Scientist: How does a binder hold a surface that mixes a charged helix with a strand offering backbone hydrogen bonds and hydrophobic side chains? That is the problem at this site on a bacterial DUF503 domain-containing protein.

The target is: MVVASQTWELSLHGCASLKQKRSVIRSLRDRLRSKFNVSVAETGLQDVHARALLTIAVVSSDGRLVQSVLDKADRLVEEHGVATIVRVDREVY

The starting nanobody is: QVQLQESGGGLVQAGGSLRLSCAASERIFRVHAIGWFRQAPGREREFLAQIRPFGGSTYYAESVKDRTTISRDNAKNTVYLEMNNLNADDTGIYFCAASRYRDRPLTEESDYWGQGTQVTVSS

Co-folded model of the target and the binder:
């Protein structure tokens, strides 16, 4: 059994309000859950409209599948276009 | 365990080309921006180029961008630096570096560094 998480710190330069941020984060969360069998949550910076911490978690018996899912999720977030990835933290348990 | 390992240095003729390799651990290669610095004798380290994961965007120092290419081979977890039209000013130790920060150029405070590989340009 392999459990892993990946957290993006995101910069949301186009967001002027928490309402606009919530819309962007909901869009990212929904796309991630649509494409991958992952759990998704905003895990920090909730009170900051121009920034977010977004975390996914994945479990599988296949460690290469876990890494592949995390890589593809990273690409999806990178290519989204509204959020800029500041940094990424990946943990495998 | 070795996290970044440079290879491909040595003696090169003026006007020639270099191709350096940076083998990275799988974890660093998948997540981090990876790039290159060099240090000439008696000078500070100079940023050259960096590349982000998954064939992502490249970024080059203005002083070398017209003759330098950074690339990655995902099958080998390796980042390459190619530089053409070498001259004596290109002599120095070339370092591979990696950082989790992906929105800015690599700096001297990068998370991981290789040991360096010597490049010497002769006339």
């Amino acid at each position: 059994m392999v459990v892993a998480s990946q957290t993006w710190e995101l910069s949301l330069h186009g967001c002027a309000s928490l309402k606009q941020k919530r819309s962007v984060i909901r869009s990212l969360r929904d796309r991630l859950r649509s494409k991958f069998n992952v759990s998704v949550a905003e895990t920090g910076l909730q009170d900051v409209h121009a920034r977010a911490l977004l975390t996914i978690a994945v479990v599988s018996s296949d460690g290469r599948l876990v890494q592949s899912v995390l890589d593809k999720a990273d690409r999806l977030v990178e290519e989204h276009g509204v959020a800029t990835i500041v940094r990424v933290d990946r943990e495998v348990y | 365990q070795v996290q970044l390992q440079e290879s491909g240095g040595g003696l090169v003729q003026a006007g020639g080309s270099l191709r350096l390799s940076c083998a990275a651990s799988e974890r660093i290669f998948r997540v981090h921006a990876i790039g290159w610095f060099r240090q000439a004798p008696g000078r500070e380290r100079e940023f050259l180029a960096q590349i982000r994961p998954f064939g992502g965007s490249t970024y080059y120092a203005e002083s070398v961008k017209d003759r330098t290419t950074i690339s990655r081979d995902n099958a080998k977890n390796t980042v390459y630096l190619e530089m053409n039209n070498l001259n004596a000013d290109d002599t120095g130790i070339y370092f591979c570096a990696a950082s989790r920060y992906r929105d800015r150029p690599l700096t001297e405070e990068s998370d991981y560094w290789g040991q360096g590989t010597q490049v010497t340009v002769s006339s």

Colleague: Every structure here, and every gain or loss, is computed rather than measured. Numbering runs sequentially along each chain. On the target helix, binder R30 pairs with D71, R52 with E78, and R102 with D74 and E78. On the target strand, binder R100 pairs with D89, and R102 hydrogen-bonds backbone to backbone with V86. Each round makes swaps in the parent, the best binder so far.

Scientist: Estimate whether F54→R/Y101→K/D103→S improves, impairs or maintains binding.

Colleague: It likely impairs it greatly. In the parent, F54 in CDR2 rests against target D71 and D74, while CDR3's Y101 and D103 meet target V86. Losing two aromatic rings may matter, but the variant has no reliable pose to inspect.

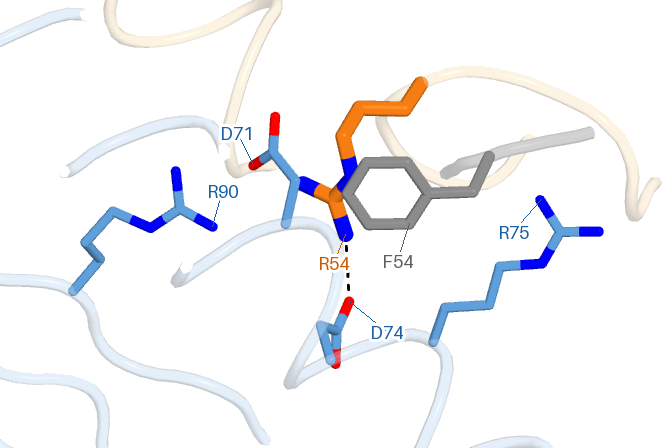
F54→R beside target D71, D74, R75 and R90, with the old side chain gray, the new orange and target residues blue. The close-ups each come from a single predicted structure, whose polar contacts are dashed; the text follows the consensus of the predictions, so the two can differ.

Scientist: Does F54→E/D103→R compromise binding relative to the parent?

Colleague: Yes, severely, by prediction. Glutamate replaces a ring lying against target D71 and D74, so repulsion is plausible, although the placement is uncertain and D103, beside target V86, also reverses charge.

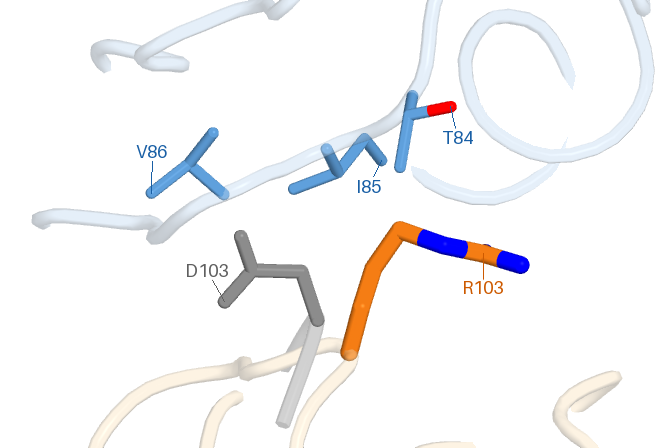
D103→R overlaid on the parent's pose, near target T84, I85 and V86.

Scientist: Could V31→I/R102→S/R104→H cost the binder some grip?

Colleague: Yes, the predicted grip loosens sharply, leaving no clear pose. V31 touches target V88 and R90, and R104 only grazes target V86. I suspect R102 most, since serine cannot reproduce its salt bridges or its reach across target I85 and V88.

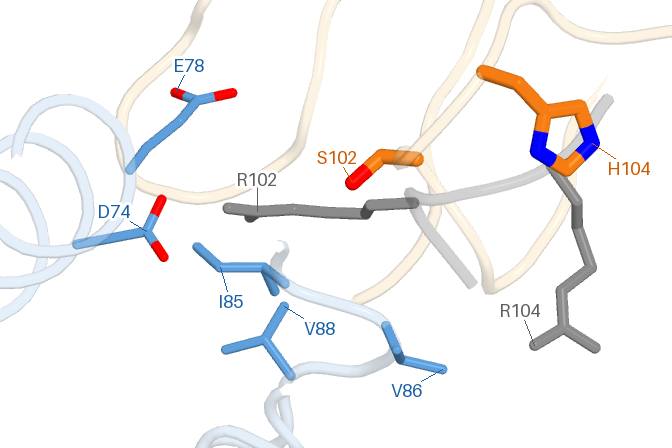
R102→S/R104→H with target D74, E78, I85, V86 and V88.

Scientist: What is your estimate for R30→Y/R100→D/R102→I?

Colleague: Binding is likely much weaker. The swaps remove arginines paired with target D71, D89, D74 and E78. That loss of complementary charge could explain why no dependable pose emerges.

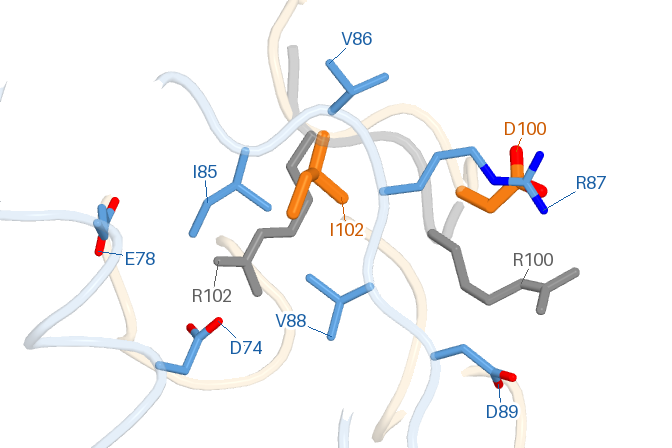
R100→D/R102→I with target D74, E78 and I85 through D89.

Scientist: Does R30→K/R100→E/Y101→T compromise binding?

Colleague: Yes, predicted binding falls steeply. Lysine keeps the charge facing target D71, but glutamate may repel target D89, and threonine lacks the ring that covers target V86 and R87. The new geometry is unresolved.

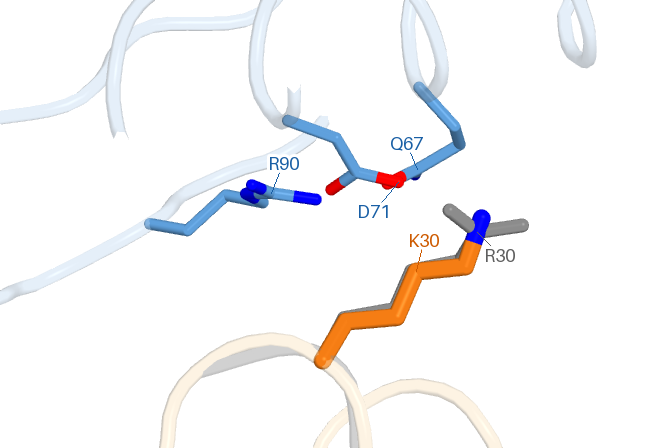
R30→K overlaid on the parent's pose, near target Q67, D71 and R90.

Scientist: Could R27→T/R102→N/D103→M loosen the hold?

Colleague: Yes, the modelled hold is far weaker, with no trustworthy pose. Neutral replacements cannot form R27's salt bridge to target E91 or R102's to the helix. Methionine's effect near target V86 is unknown.

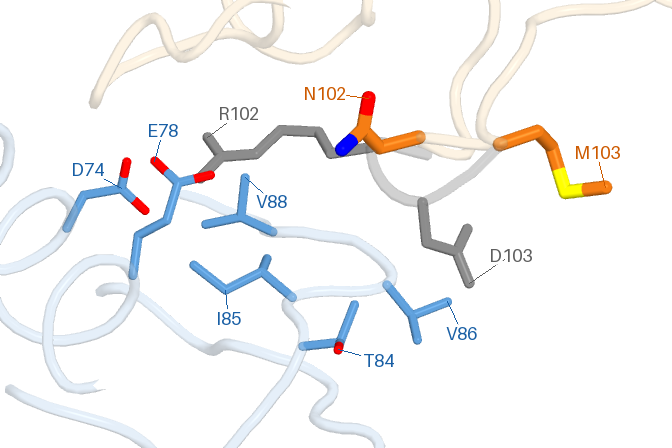
R102→N/D103→M with target D74, E78, I85, V86 and V88.

Scientist: Would R52→N/F54→T/S57→I improve, impair or maintain binding?

Colleague: It likely improves it, and this becomes the parent. N52 gives up the salt bridge to target E78, but T54 hydrogen-bonds to that glutamate and also nestles against target D74 and R75. I57 adds packing against target E78 where serine had no lasting contact. A small polar group with hydrophobic support may suit this helix, though the swaps share the credit.

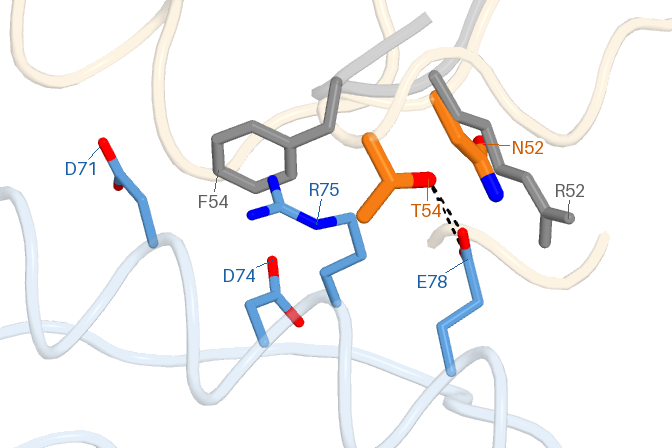
R52→N/F54→T with target D71, D74, R75 and E78.

Scientist: Does N52→R/T54→F/R102→W compromise the new parent?

Colleague: Yes, the predicted loss is large, and the pose is uncertain. The reversions remove the threonine that bonds to target E78, while tryptophan offers bulk without the charge that pairs R102 with the helix.

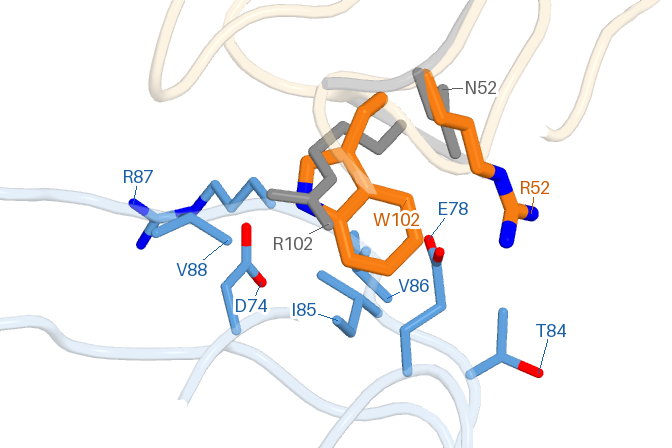
N52→R/R102→W overlaid on the parent's pose, near target D74, E78 and T84 through V88.

Scientist: Could R27→I/R30→N/I57→F cost some grip?

Colleague: Yes, the computed grip loosens. N30 still touches target D71 but loses the salt bridge, and F57 only brushes target E78. Position 27 loses contacts that are already faint, so the other two swaps seem likelier causes.

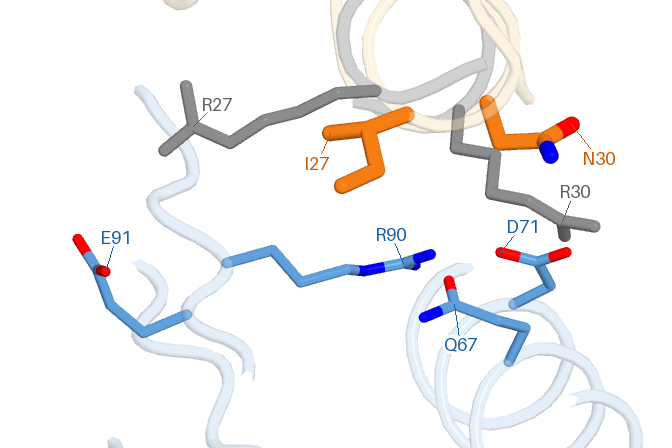
R27→I/R30→N with target Q67, D71, R90 and E91.

Scientist: Estimate the effect of L106→S/T107→V/S110→V.

Colleague: It likely improves binding, and all three carry forward. None of these CDR3 positions steadily touches the target, before or after. Elsewhere, R100 gains a backbone hydrogen bond with target V88, while V31 loses target V88, D103 loses target V86, and R102 loses its bridge to target E78. The loop may settle better along the strand.

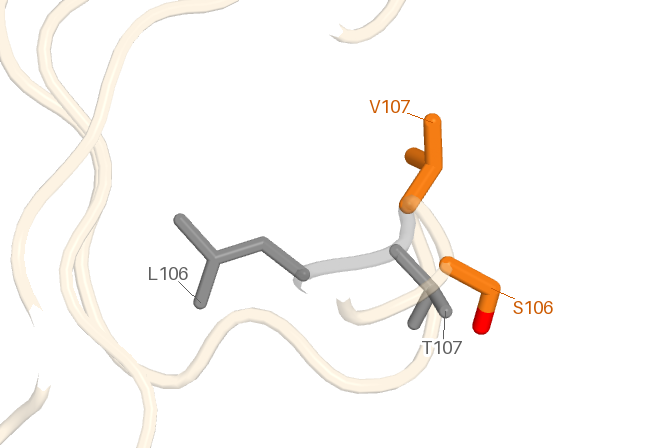
L106→S/T107→V, with the old binder overlaid on the new pose and no target residue close enough to draw.

Scientist: Does N52→L/P53→K/Y101→F compromise binding?

Colleague: Yes, heavily, in the prediction. K53 gains salt bridges to target D71 and D74 but sits near the positive target R90. L52 trades a hydrogen bond to target E78 for packing, and I57 loses that glutamate, while F101 keeps tyrosine's contact with target R87. Extra salt bridges apparently do not cover the costs.

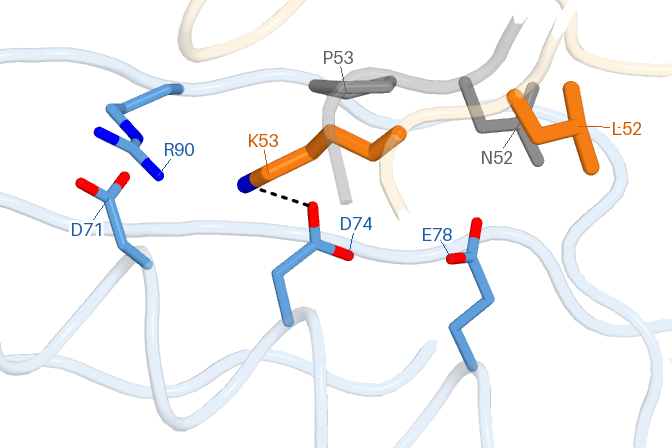
N52→L/P53→K with target D71, D74, E78 and R90.

Scientist: Could Y101→R/R102→K weaken the grip?

Colleague: Yes, the expected grip is far looser, with no settled pose. Y101's ring against target R87 is gone. Lysine preserves R102's charge, but may not match its flat guanidinium group in bridging to target D74 while the side chain lies across target I85 and V88.

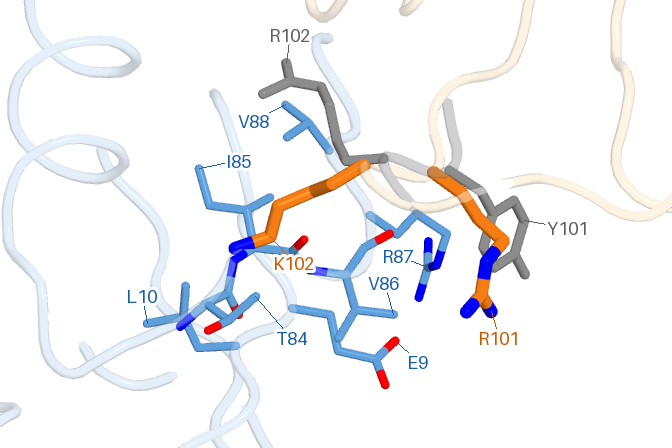
Y101→R/R102→K overlaid on the parent's pose, near target E9, L10 and T84 through V88.

Scientist: Is N52→R/T54→S likely to improve, impair or maintain binding?

Colleague: It likely impairs it badly. Both parent residues hydrogen-bond to target E78. Arginine may be too long, and serine keeps the hydroxyl but loses a methyl group useful for packing. No firm pose confirms either idea.

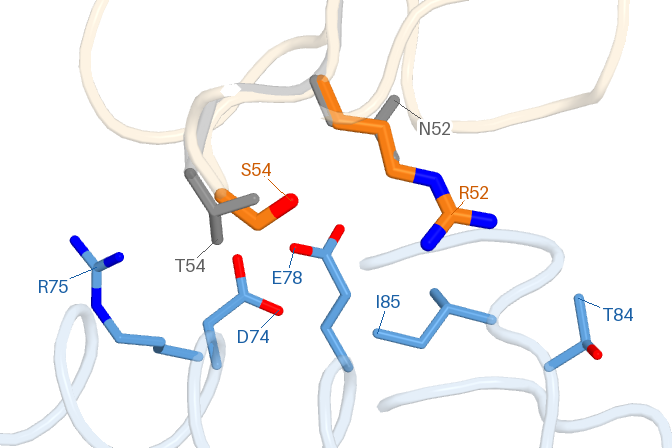
N52→R/T54→S overlaid on the parent's pose, near target D74, R75 and E78.

Scientist: Does H32→F/Y101→R compromise binding?

Colleague: No, it is a predicted improvement and becomes the parent. The contacts explain little: position 32 in CDR1 has no steady target contact either way, R101 only skims target V86 and R87, and D103 regains target V86. Since Y101→R is tolerated here, suspicion in its earlier round shifts toward R102→K.

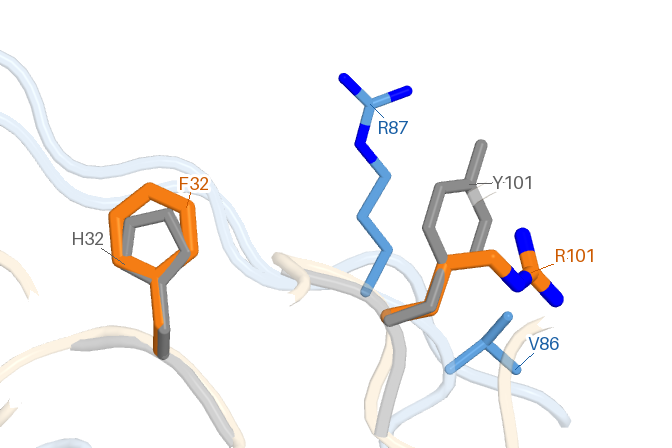
H32→F/Y101→R with target V86 and R87.

Scientist: Could N52→R/R104→P/E109→D cost some grip?

Colleague: Yes, much of the modelled grip goes. R52 replaces the hydrogen bond to target E78 with a salt bridge but approaches target R90, which may repel it. The pose shifts and D103 leaves target V86. P104 barely reaches that valine and could distort the loop, while position 109 still makes no steady contact.

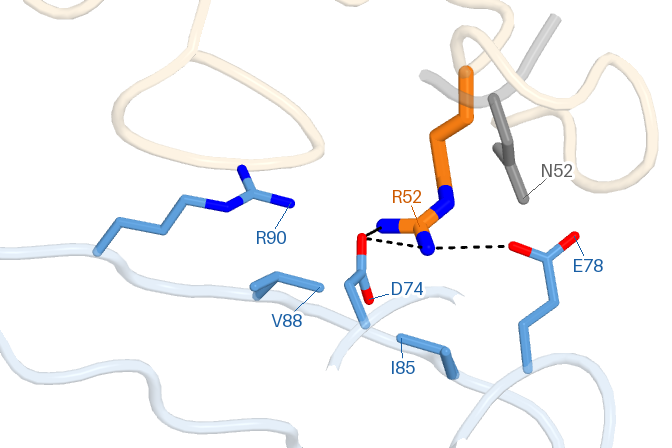
N52→R with target D74, E78, I85, V88 and R90.

Scientist: How would you estimate P53→D/R100→G/R101→L?

Colleague: It likely impairs binding greatly, and the binder cannot be placed reliably. Glycine removes the side chain that pairs with target D89 and leans on target R87. The other two positions have little contact to lose, though all three swaps make the binder less positive.

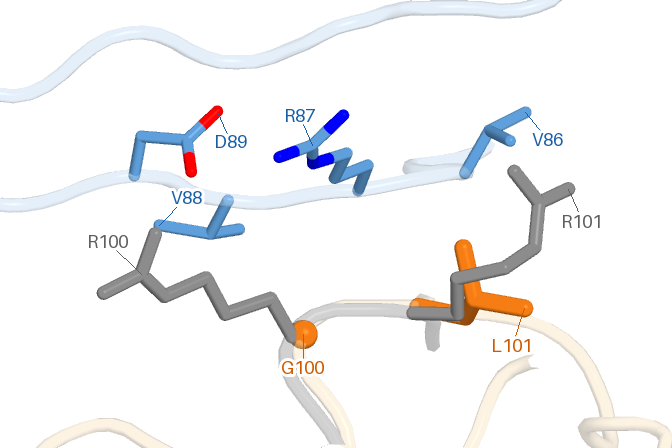
R100→G/R101→L overlaid on the parent's pose, near target V86 through D89.

Scientist: Does R30→T/N52→L/D103→I compromise binding?

Colleague: Yes, the computed drop is large. Threonine cannot form a salt bridge with target D71, and leucine's side chain cannot hydrogen-bond to target E78. Without a credible pose, isoleucine's fit against target V86 is unclear.

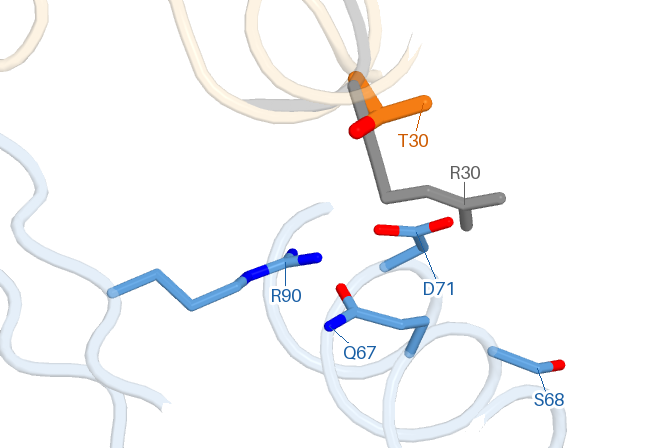
R30→T overlaid on the parent's pose, near target Q67, S68, D71 and R90.

Scientist: Could T54→L/R100→G/D103→Y loosen the hold?

Colleague: Yes, the predicted hold weakens sharply. L54 lies against target D71 and D74 without threonine's bond to target E78, and Y103 hardly touches target V86. G100 keeps the backbone bond to target V88 but loses the bridge to target D89. A new bridge from binder D111 to target R87 seems not to compensate.

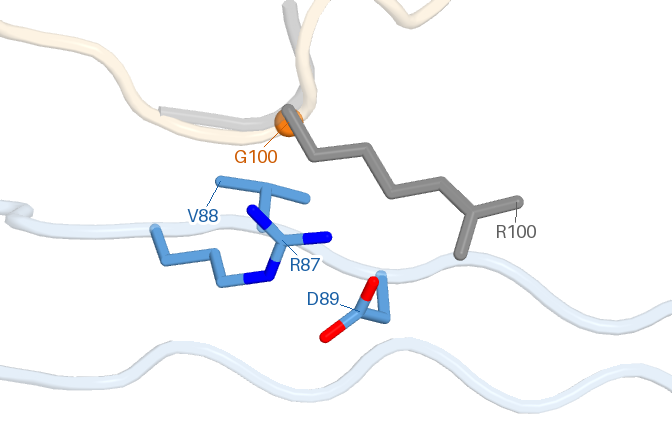
R100→G with target R87, V88 and D89.

Scientist: Estimate whether R30→S/T54→Y/V110→A improves, impairs or maintains binding.

Colleague: It likely impairs it severely. S30 loses the bridge to target D71. Y54 lies along the helix and bonds to that aspartate's backbone, but neither it nor N52 now hydrogen-bonds to target E78. Those losses may outweigh binder E109's new bridge to target R87. Position 110 still has no steady contact.

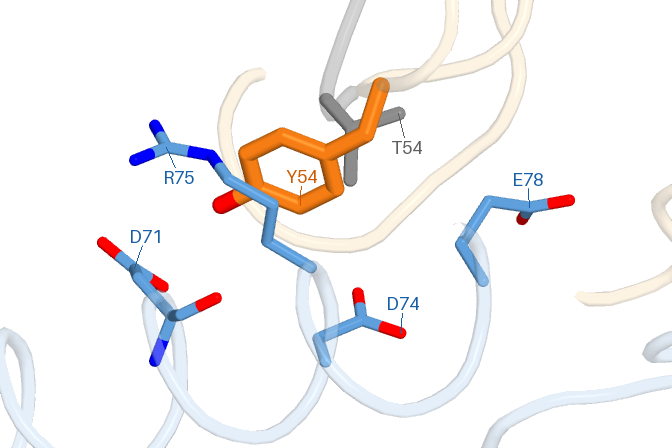
T54→Y with target D71, D74, R75 and E78.

Scientist: Which design comes out best overall?

Colleague: The one carrying H32→F/R52→N/F54→T/S57→I/Y101→R/L106→S/T107→V/S110→V. It is predicted to bind far better than the start, with a confidently modelled interface.

Its sequence is: QVQLQESGGGLVQAGGSLRLSCAASERIFRVFAIGWFRQAPGREREFLAQINPTGGITYYAESVKDRTTISRDNAKNTVYLEMNNLNADDTGIYFCAASRRRDRPSVEEVDYWGQGTQVTVSS

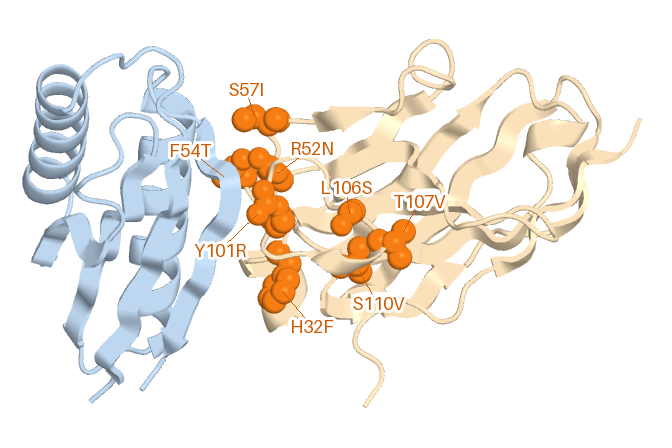
The whole final complex, with the target pale blue, the binder pale orange and side chains that differ from the start as orange spheres.

Scientist: So what does this target want from a binder?

Colleague: The predictions favor arginines at binder positions 30, 100 and 102, facing target D71, D89 and D74 respectively. The CDR3 backbone should pair with target V86 and V88, supported by binder D103 against target V86 and V31 against target R90. Around target E78, they favor compact hydrogen-bonding residues, N52 and T54, with hydrophobic I57 alongside. Positions without steady contact, such as 32, 106, 107 and 110, may help indirectly.

Because the swaps come in groups, each preference is an inference. Still, the predictions argue against replacing those three arginines, against bulky residues at 52 or 54, and against buying a salt bridge with extra positive charge near target R90.